Engineer: The target is the DNA-binding transcriptional regulator BolA.

Target sequence: MNANAAPSDDAVAQALARVRVALAELSPTVLELEDESHRHEGHGGHRAGQLTHLRVRIVSEAFRGQGRLARHRAVNGLLADEIARGLHALAIEAKAPGE

Starting nanobody, numbered sequentially: EVQLLESGGGEVQPGGSLRLSCAASGFTFSSYSMSWYRQAPGKQREWVSTIFRDGRTIYAESVKGRFTISRDNAKNTLYLQMSSLRAEDTAVYYCAALRLIYDDGEPPGEEYYDYWGQGTLVTVKP

Co-folded model of the target and the binder:
């Protein structure tokens, strides 16, 4: 099934697309992703290849009634594949609508 | 069974050095961020330093330049090299392990950590 898609030449763009699909499980009304990997790798010569630092702003009714730790665990859990691929820093703002 | 076992505590003169170790077992050490915390008599436990899975390190302002955190994934061991010790460094030192990834610019709250050691006492003589 997933093997039918050709990989893109921009591995970070593909990683962000996978993140969007994974977090769509929460049916978010707001989902904003920012790759921050470049802020930690220096100038020039940067090879494409790894999403390592990600900022997430997500609004979902699924977070209603959950504390901050539970919301962070939910996001971490959905991103397990990206964490296995090298994502190791998440800045998370997770809210229910109207918070 | 998960275990975190600290060692290397003891008495030391001001200006002295100690190296703490934390031997880990029962989990995949290389998949965890590791931290040192300390608790002085009568005070709340406070964060000292973190080393992330990729080797990056962060330190509390009170220990920067004096303490060095390191890890050896082949030996499942976390270290804290303490130098230029002061009386205010007297405390029980705890290692702690965290699988959850979090904003690497700030220490997380203590409730985020999956495992804690029992502590090792460091006493810096007055």
């Amino acid at each position: 099934m997933n093997a039918n898609a050709a990989p893109s030449d921009d591995a970070v763009a593909q990683a962000l697309a996978r993140v969007r699909v994974a977090l769509a499980e929460l049916s978010p009304t707001v989902l904003e992703l920012e790759d921050e990997s470049h802020r930690h790798e220096g100038h020039g010569g940067h090879r494409a290849g790894q999403l390592t630092h990600l900022r997430v702003r997500i609004v979902s009714e699924a977070f209603r009634g959950q504390g901050r730790l539970a919301r962070h665990r939910a996001v971490n859990g959905l991103l397990a594949d990206e964490i296995a691929r090298g994502l190791h820093a998440l800045a998370i703002e997770a809210k229910a609508p109207g918070e | 069974e998960v275990q975190l076992l600290e060692s290397g505590g003891g008495e030391v003169q001001p200006g002295g050095s100690l190296r703490l170790s934390c031997a880990a077992s029962g989990f995949t050490f290389s998949s965890y961020s590791m931290s040192w915390y300390r608790q002085a008599p009568g005070k709340q436990r406070e964060w000292v330093s973190t080393i992330f899975r990729d080797g990056r390190t962060i330190y509390a302002e009170s220990v920067k330049g004096r303490f060095t955190i390191s890890r050896d994934n082949a030996k499942n061991t976390l270290y804290l090299q303490m130098s230029s010790l002061r009386a205010e460094d007297t405390a029980v030192y705890y290692c702690a392990a965290l699988r959850l990834i979090y904003d690497d610019g700030e220490p997380p709250g203590e409730e985020y950590y999956d495992y804690w050691g029992q502590g090792t006492l460091v006493t810096v003589k007055p």

Analyst: All structures and outcomes here are a model's predictions, plausible but unconfirmed by measurement.

Engineer: What happens with Asp54His in the binder's CDR2, plus Leu100His and Glu111Trp in CDR3?

Analyst: Predicted affinity decreases. Asp54 starts out hydrogen-bonded to target His88, Leu100 rests against the target's helical His72, Arg73 and Asn76, and Glu111 only grazes BolA. With three new rings in their place, the model finds no reliable binding arrangement, and no one edit can be blamed.

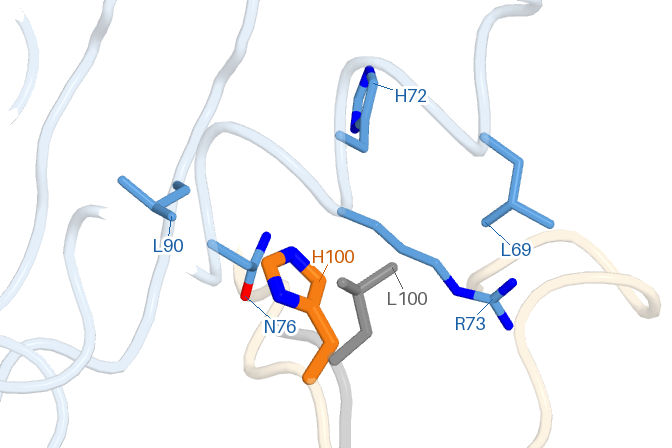
Leu100His overlaid on the earlier pose, with the old side chain gray, the new one orange, and target Leu69, His72, Arg73, Asn76 and Leu90 blue. Here and below, any dashes link polar atoms that lie close in one sampled model; the description keeps to bonds found in a majority of the models.

Engineer: What about Arg53Gly in CDR2?

Analyst: It is predicted to be harmful. The binder's Arg53 only brushes target Ile83, Leu87 and His88, yet with glycine the complex becomes uncertain. Those light contacts may matter, or glycine may loosen the loop.

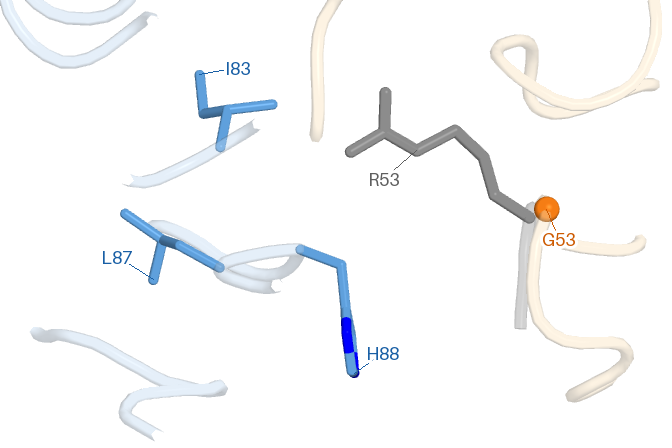
Arg53Gly overlaid on the earlier pose, near target Ile83, Leu87 and His88.

Engineer: And Tyr112Met in CDR3?

Analyst: That lowers predicted affinity. The tyrosine lies against target Leu69 and His72, while the methionine design has no dependable placement. A flexible chain may cover this helical surface less well than a flat ring.

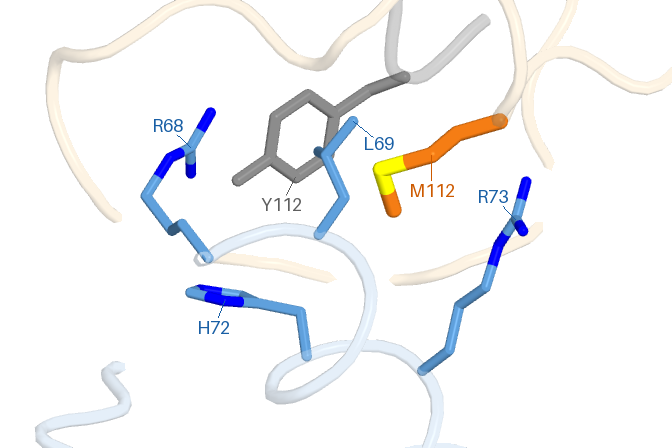
Tyr112Met beside target Arg68, Leu69, His72 and Arg73.

Engineer: How does Arg53Ile fare?

Analyst: Predicted affinity falls. Isoleucine might seem a match for the target's nonpolar Ile83 and Leu87, which arginine skims, but no trustworthy complex emerges. Together with the glycine result, this suggests that arginine's reach or charge is useful.

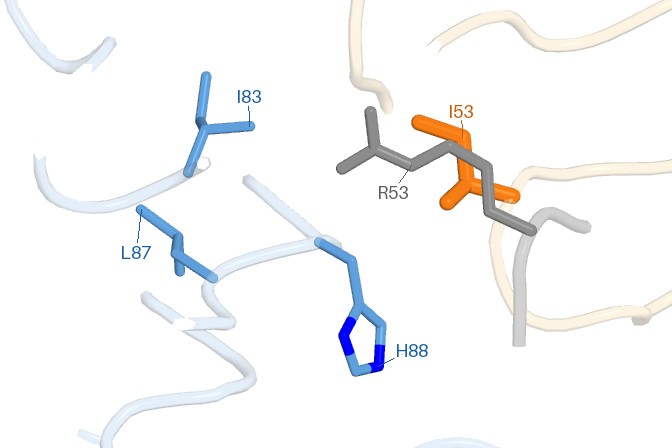
Arg53Ile near target Ile83, Leu87 and His88.

Engineer: Suppose CDR3 takes Leu98Ser and Tyr102Leu together.

Analyst: The pair is predicted to be harmful. Leu98 has no steady contact with BolA, whereas Tyr102 hydrogen-bonds to target Arg68 and leans on His72. Leucine cannot make that side-chain bond, and serine might disturb the loop's support, but the new geometry is too uncertain to say.

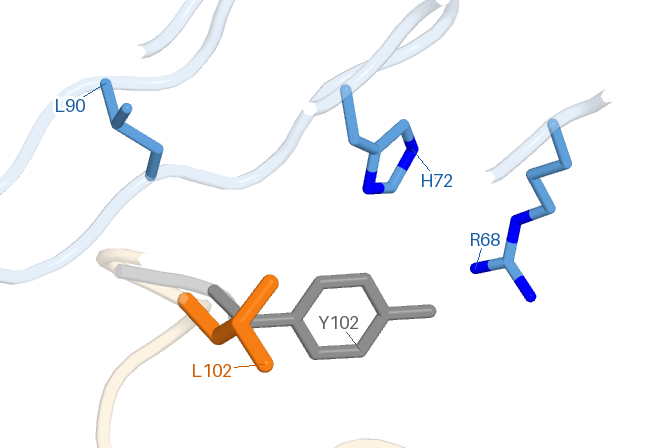
Tyr102Leu with target Arg68, His72 and Leu90.

Engineer: What do Asp54Glu and Tyr112Val do?

Analyst: They decrease predicted affinity. One lengthens the acid that bonds to target His88, and the other removes the ring covering target Leu69 and His72. Either could spoil the fit, and the model cannot place this binder convincingly.

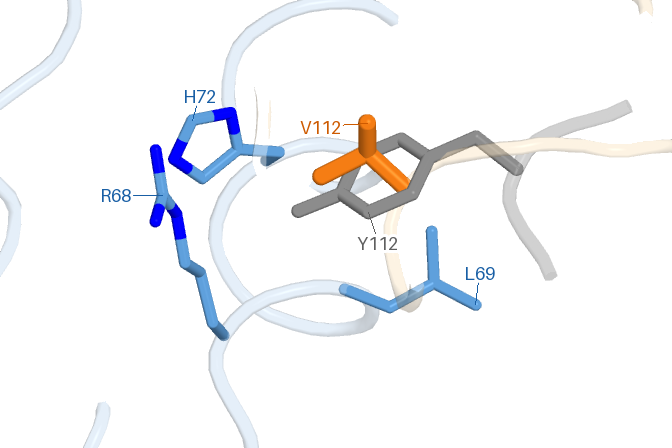
Tyr112Val beside target Arg68, Leu69 and His72.

Engineer: And Asp104Gln, in CDR3?

Analyst: It is expected to be harmful, so the starting sequence remains the working design. Asp104 has no lasting target contact and the glutamine design has no clear pose, so contacts don't explain this. The lost negative charge is one possibility.

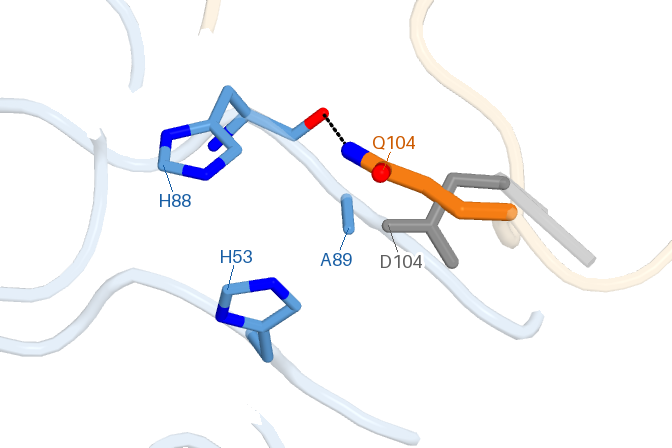
Asp104Gln near target His53, His88 and Ala89.

Engineer: What about Tyr112Phe?

Analyst: Predicted affinity increases, and this becomes the working design. Phenylalanine keeps the ring against target Leu69 and His72 and also meets Arg68. Only the hydroxyl is gone, so this patch seems to prefer a plain aromatic ring, which also fits the methionine and valine results.

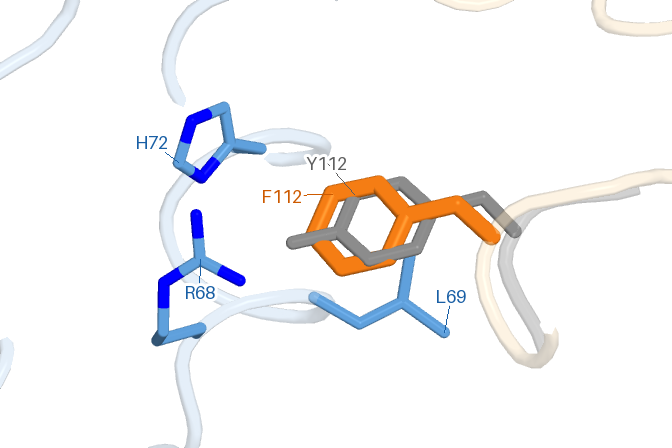
Tyr112Phe beside target Arg68, Leu69 and His72.

Engineer: From there, how do Arg53Val and Ile101Tyr fare?

Analyst: Predicted affinity drops sharply. In CDR3, Ile101 nestles among target Ile83, His88, Ala89 and Leu90, with its backbone hydrogen-bonded to Asn76. The edited binder has no credible pose. Tyrosine may be too large for that site, though replacing the binder's Arg53 is also unfavorable in earlier designs.

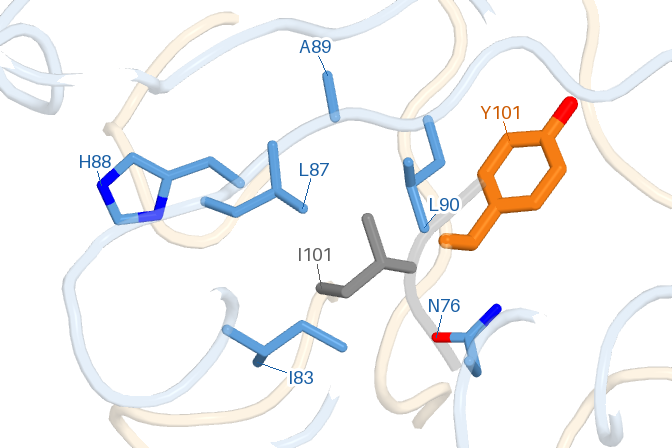
Ile101Tyr overlaid on the earlier pose, among target Asn76, Ile83, Leu87, His88, Ala89 and Leu90.

Engineer: And Ile101Pro alone?

Analyst: It is predicted to be harmful. Proline still touches target Ile83 and His88 and makes a backbone bond with Leu90, but the bond to Asn76 disappears, perhaps because proline lacks an amide hydrogen. The binder's Leu100 also loses target Arg73, and new CDR2 contacts with target His40 and Gly44 apparently don't compensate.

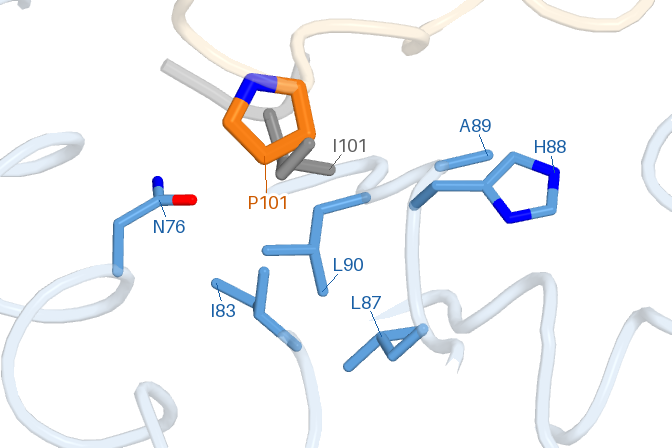
Ile101Pro among target Asn76, Ile83, Leu87, His88, Ala89 and Leu90.

Engineer: What comes of Leu100Tyr, Ile101Gln and Tyr102Ser?

Analyst: A large decrease in predicted affinity, with no well-defined complex. The original three span the target from Arg68 and Arg73 to Ile83 and Leu90. Enlarging the first and making the others polar and nonaromatic probably disrupts that packing, though their effects can't be separated.

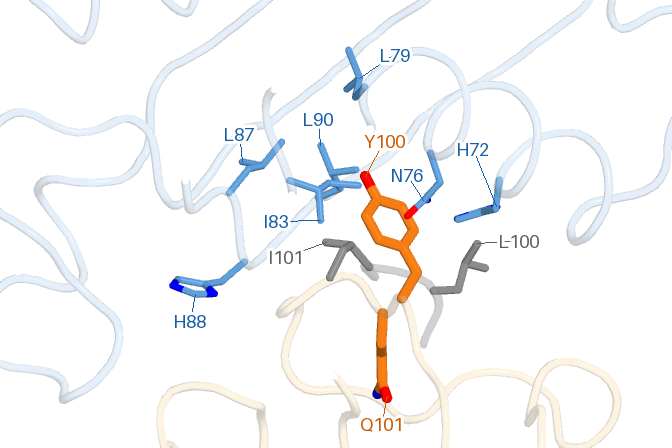
Leu100Tyr and Ile101Gln overlaid on the earlier pose, near target His72, Asn76, Ile83 and Leu90.

Engineer: How about Arg56Met in CDR2 with Tyr102Ile?

Analyst: The pair is predicted to be helpful, and both enter the working design. Arg56 touches target His43, while methionine has no steady partner here. Position 102 gives up target Arg68 and His72 for a backbone hydrogen bond with Leu90, in a strand. Isoleucine favors extended backbones, which may encourage that pairing, but neither edit is isolated here.

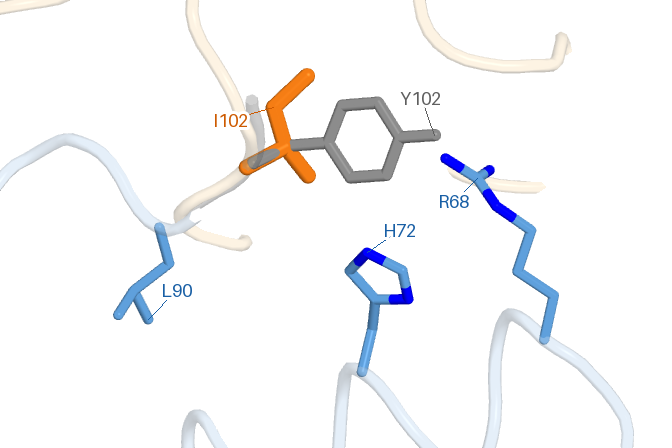
Tyr102Ile with target Arg68, His72 and Leu90.

Engineer: What about Ile101Leu, Asp104Glu and Gly109Thr, all in CDR3?

Analyst: Predicted affinity rises, and all three join the working design. Leu101 keeps isoleucine's contacts and adds target Leu87. Glu104, like the aspartate in the preceding design, bonds to target His53 and touches Ala89. Thr109 grazes target Arg68, where glycine has no steady contact, and the binder's Asp54 gains a bond to target His53. Leucine may fill its site better, but the credit belongs to the set.

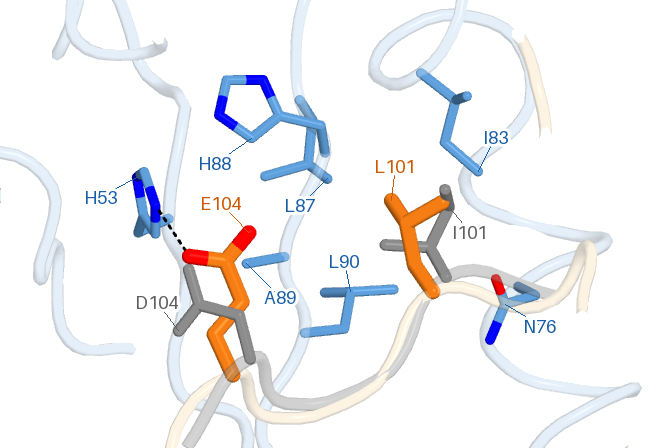
Ile101Leu and Asp104Glu with target His53, Asn76, Ile83, Leu87, His88, Ala89 and Leu90.

Engineer: And Asp54Ser, Leu100Asp and Leu101Tyr?

Analyst: They are predicted to be very harmful, leaving the binder's position unresolved. Serine removes the carboxylate shared by target His53 and His88, and aspartate puts a charge where leucine lies against target Arg73 and Asn76. Tyrosine may again crowd the site around target Ile83, though it comes with other edits both times.

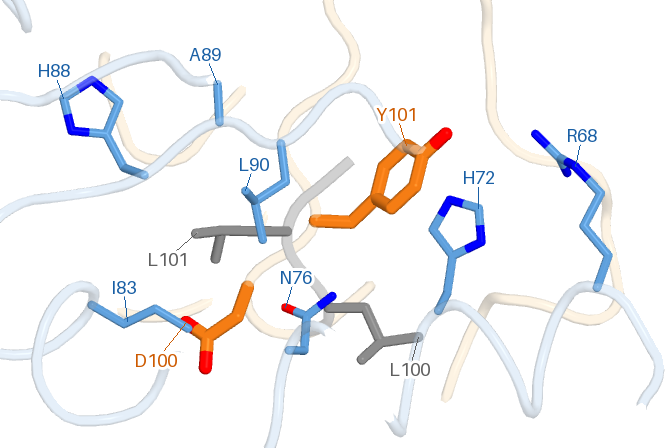
Leu101Tyr and Leu100Asp overlaid on the earlier pose, near target His72, Asn76, Ile83, His88 and Leu90.

Engineer: What happens with Ile102Leu, Asp103Ser and Phe112Tyr?

Analyst: Predicted affinity decreases greatly, although binder positions 102 and 103 keep their backbone bonds to target Leu90. Tyr112 hydrogen-bonds to target Arg68 but leaves His72, which the binder's Leu100 and Leu102 now touch, and Leu101 loses target Ala89. The earlier preference for phenylalanine suggests the hydroxyl contributes, but losing Asp103's charge or Ile102's shape could matter too.

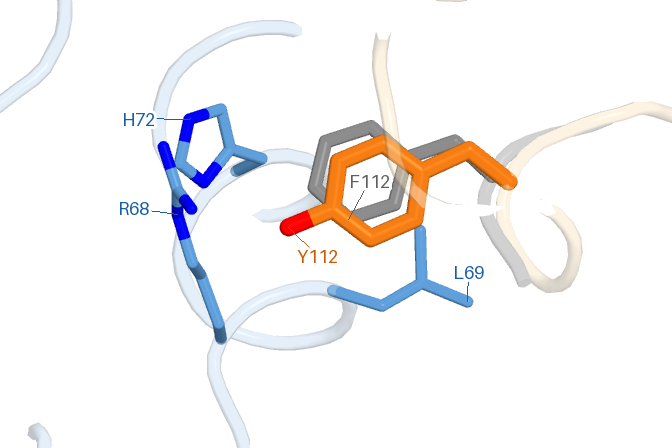
Phe112Tyr beside target Arg68, Leu69 and His72.

Engineer: What does Met56Arg do by itself?

Analyst: This reversal is predicted to be harmful. In the working design, Met56 now lies against target His40 and His43. Arginine keeps the His43 contact and trades packing for a hydrogen bond at His40. These rings may prefer a neutral, sulfur-containing chain to a charge that is costly to take out of water.

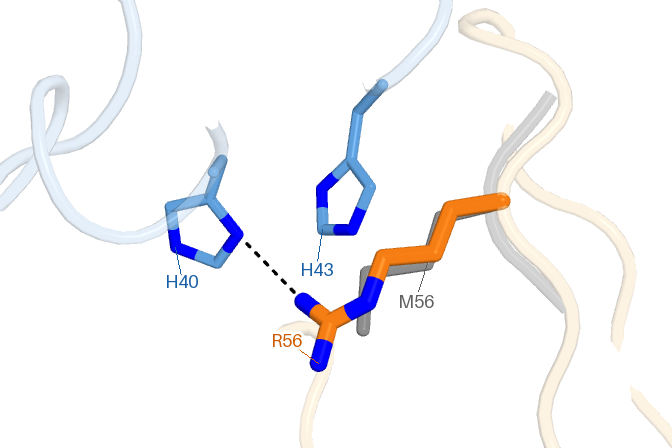
Met56Arg beside target His40 and His43.

Engineer: How do Asp54Glu, Gly55Val and Glu104Asp fare?

Analyst: Predicted affinity falls steeply. Glu54 keeps the bond to target His88 but loses the one to His53. Asp104 also leaves target His53, forming a salt bridge with Arg68, and the binder's Ile102 loses its backbone bond to target Leu90. Val55, like glycine, has no steady contact. The salt bridge seems a poor trade for those bonds to the target's strands.

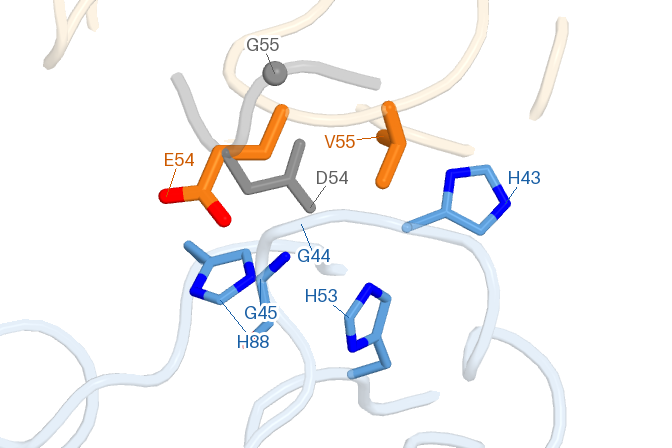
Asp54Glu and Gly55Val near target His43, Gly44, Gly45, His53 and His88.

Engineer: And Gly55Thr, in CDR2?

Analyst: It is predicted to be harmless, with essentially no change, and the working design keeps glycine. Threonine adds only a glancing touch on target Gly44, so this position appears to have room but little to grip.

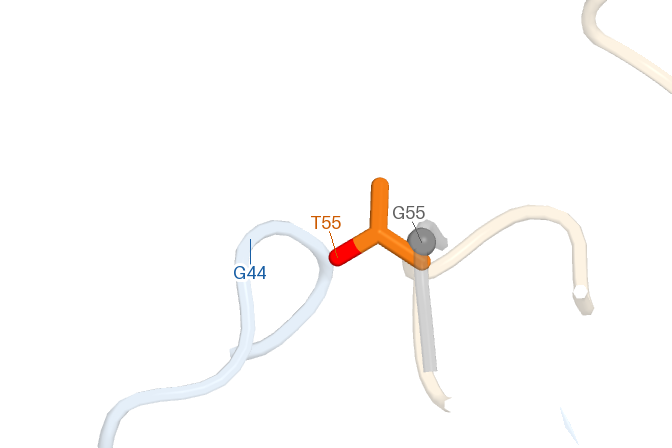
Gly55Thr near target Gly44.

Engineer: What about Asp54Leu with Glu111Ile?

Analyst: They are predicted to be strongly harmful, and the binder shifts on the target. Leu54 still touches target His88 but cannot make aspartate's hydrogen bonds to it or to His53. Position 111 just skims target Leu69 either way, so the lost bonds are the likelier cause.

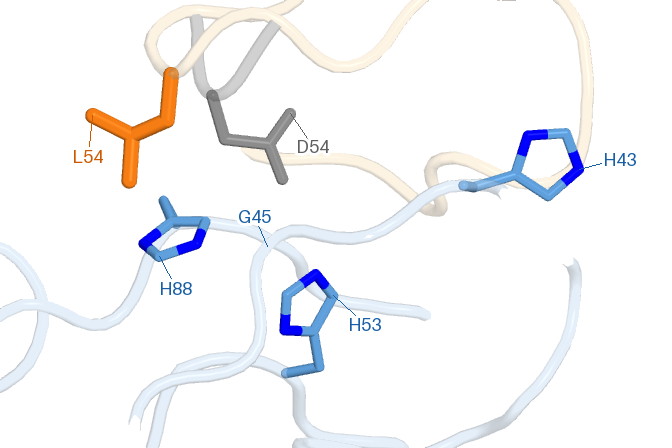
Asp54Leu near target His43, Gly45, His53 and His88.

Engineer: Which design is best overall?

Analyst: The one carrying Arg56Met, Ile101Leu, Tyr102Ile, Asp104Glu, Gly109Thr and Tyr112Phe. Its predicted affinity is far above the starting design's, and its interface is modelled with confidence.

Its sequence: EVQLLESGGGEVQPGGSLRLSCAASGFTFSSYSMSWYRQAPGKQREWVSTIFRDGMTIYAESVKGRFTISRDNAKNTLYLQMSSLRAEDTAVYYCAALRLLIDEGEPPTEEFYDYWGQGTLVTVKP

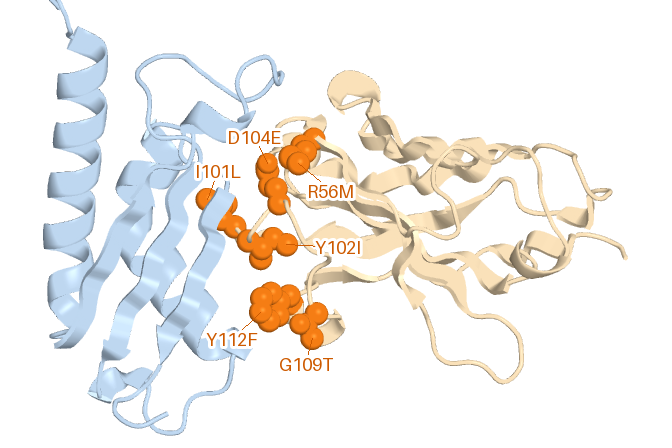
The final complex, with BolA pale blue, the binder pale orange, and side chains that differ from the start as orange spheres.

Engineer: So what does BolA want from a binder?

Analyst: The predictions favor a CDR3 whose backbone pairs with target Leu90 through Ile102 and Asp103, supported by nonpolar packing. Leu101 sits among target Ile83, Leu87 and Leu90 while its backbone bonds to Asn76. Leu100 rests on target Arg73 and Asn76, and Phe112 lays a plain ring over target Arg68, Leu69 and His72.

Around the target's histidines, they favor a short acid at binder position 54 bridging His53 and His88, an acid at 104 reaching His53, methionine at 56 against His40 and His43, and arginine at 53 beside His88.

They argue against proline at 101, and against removing the ring or restoring the hydroxyl at 112. Less certainly, since the evidence comes from combined edits, they also disfavor replacing Asp54 and putting bulky or polar side chains at 100 and 101.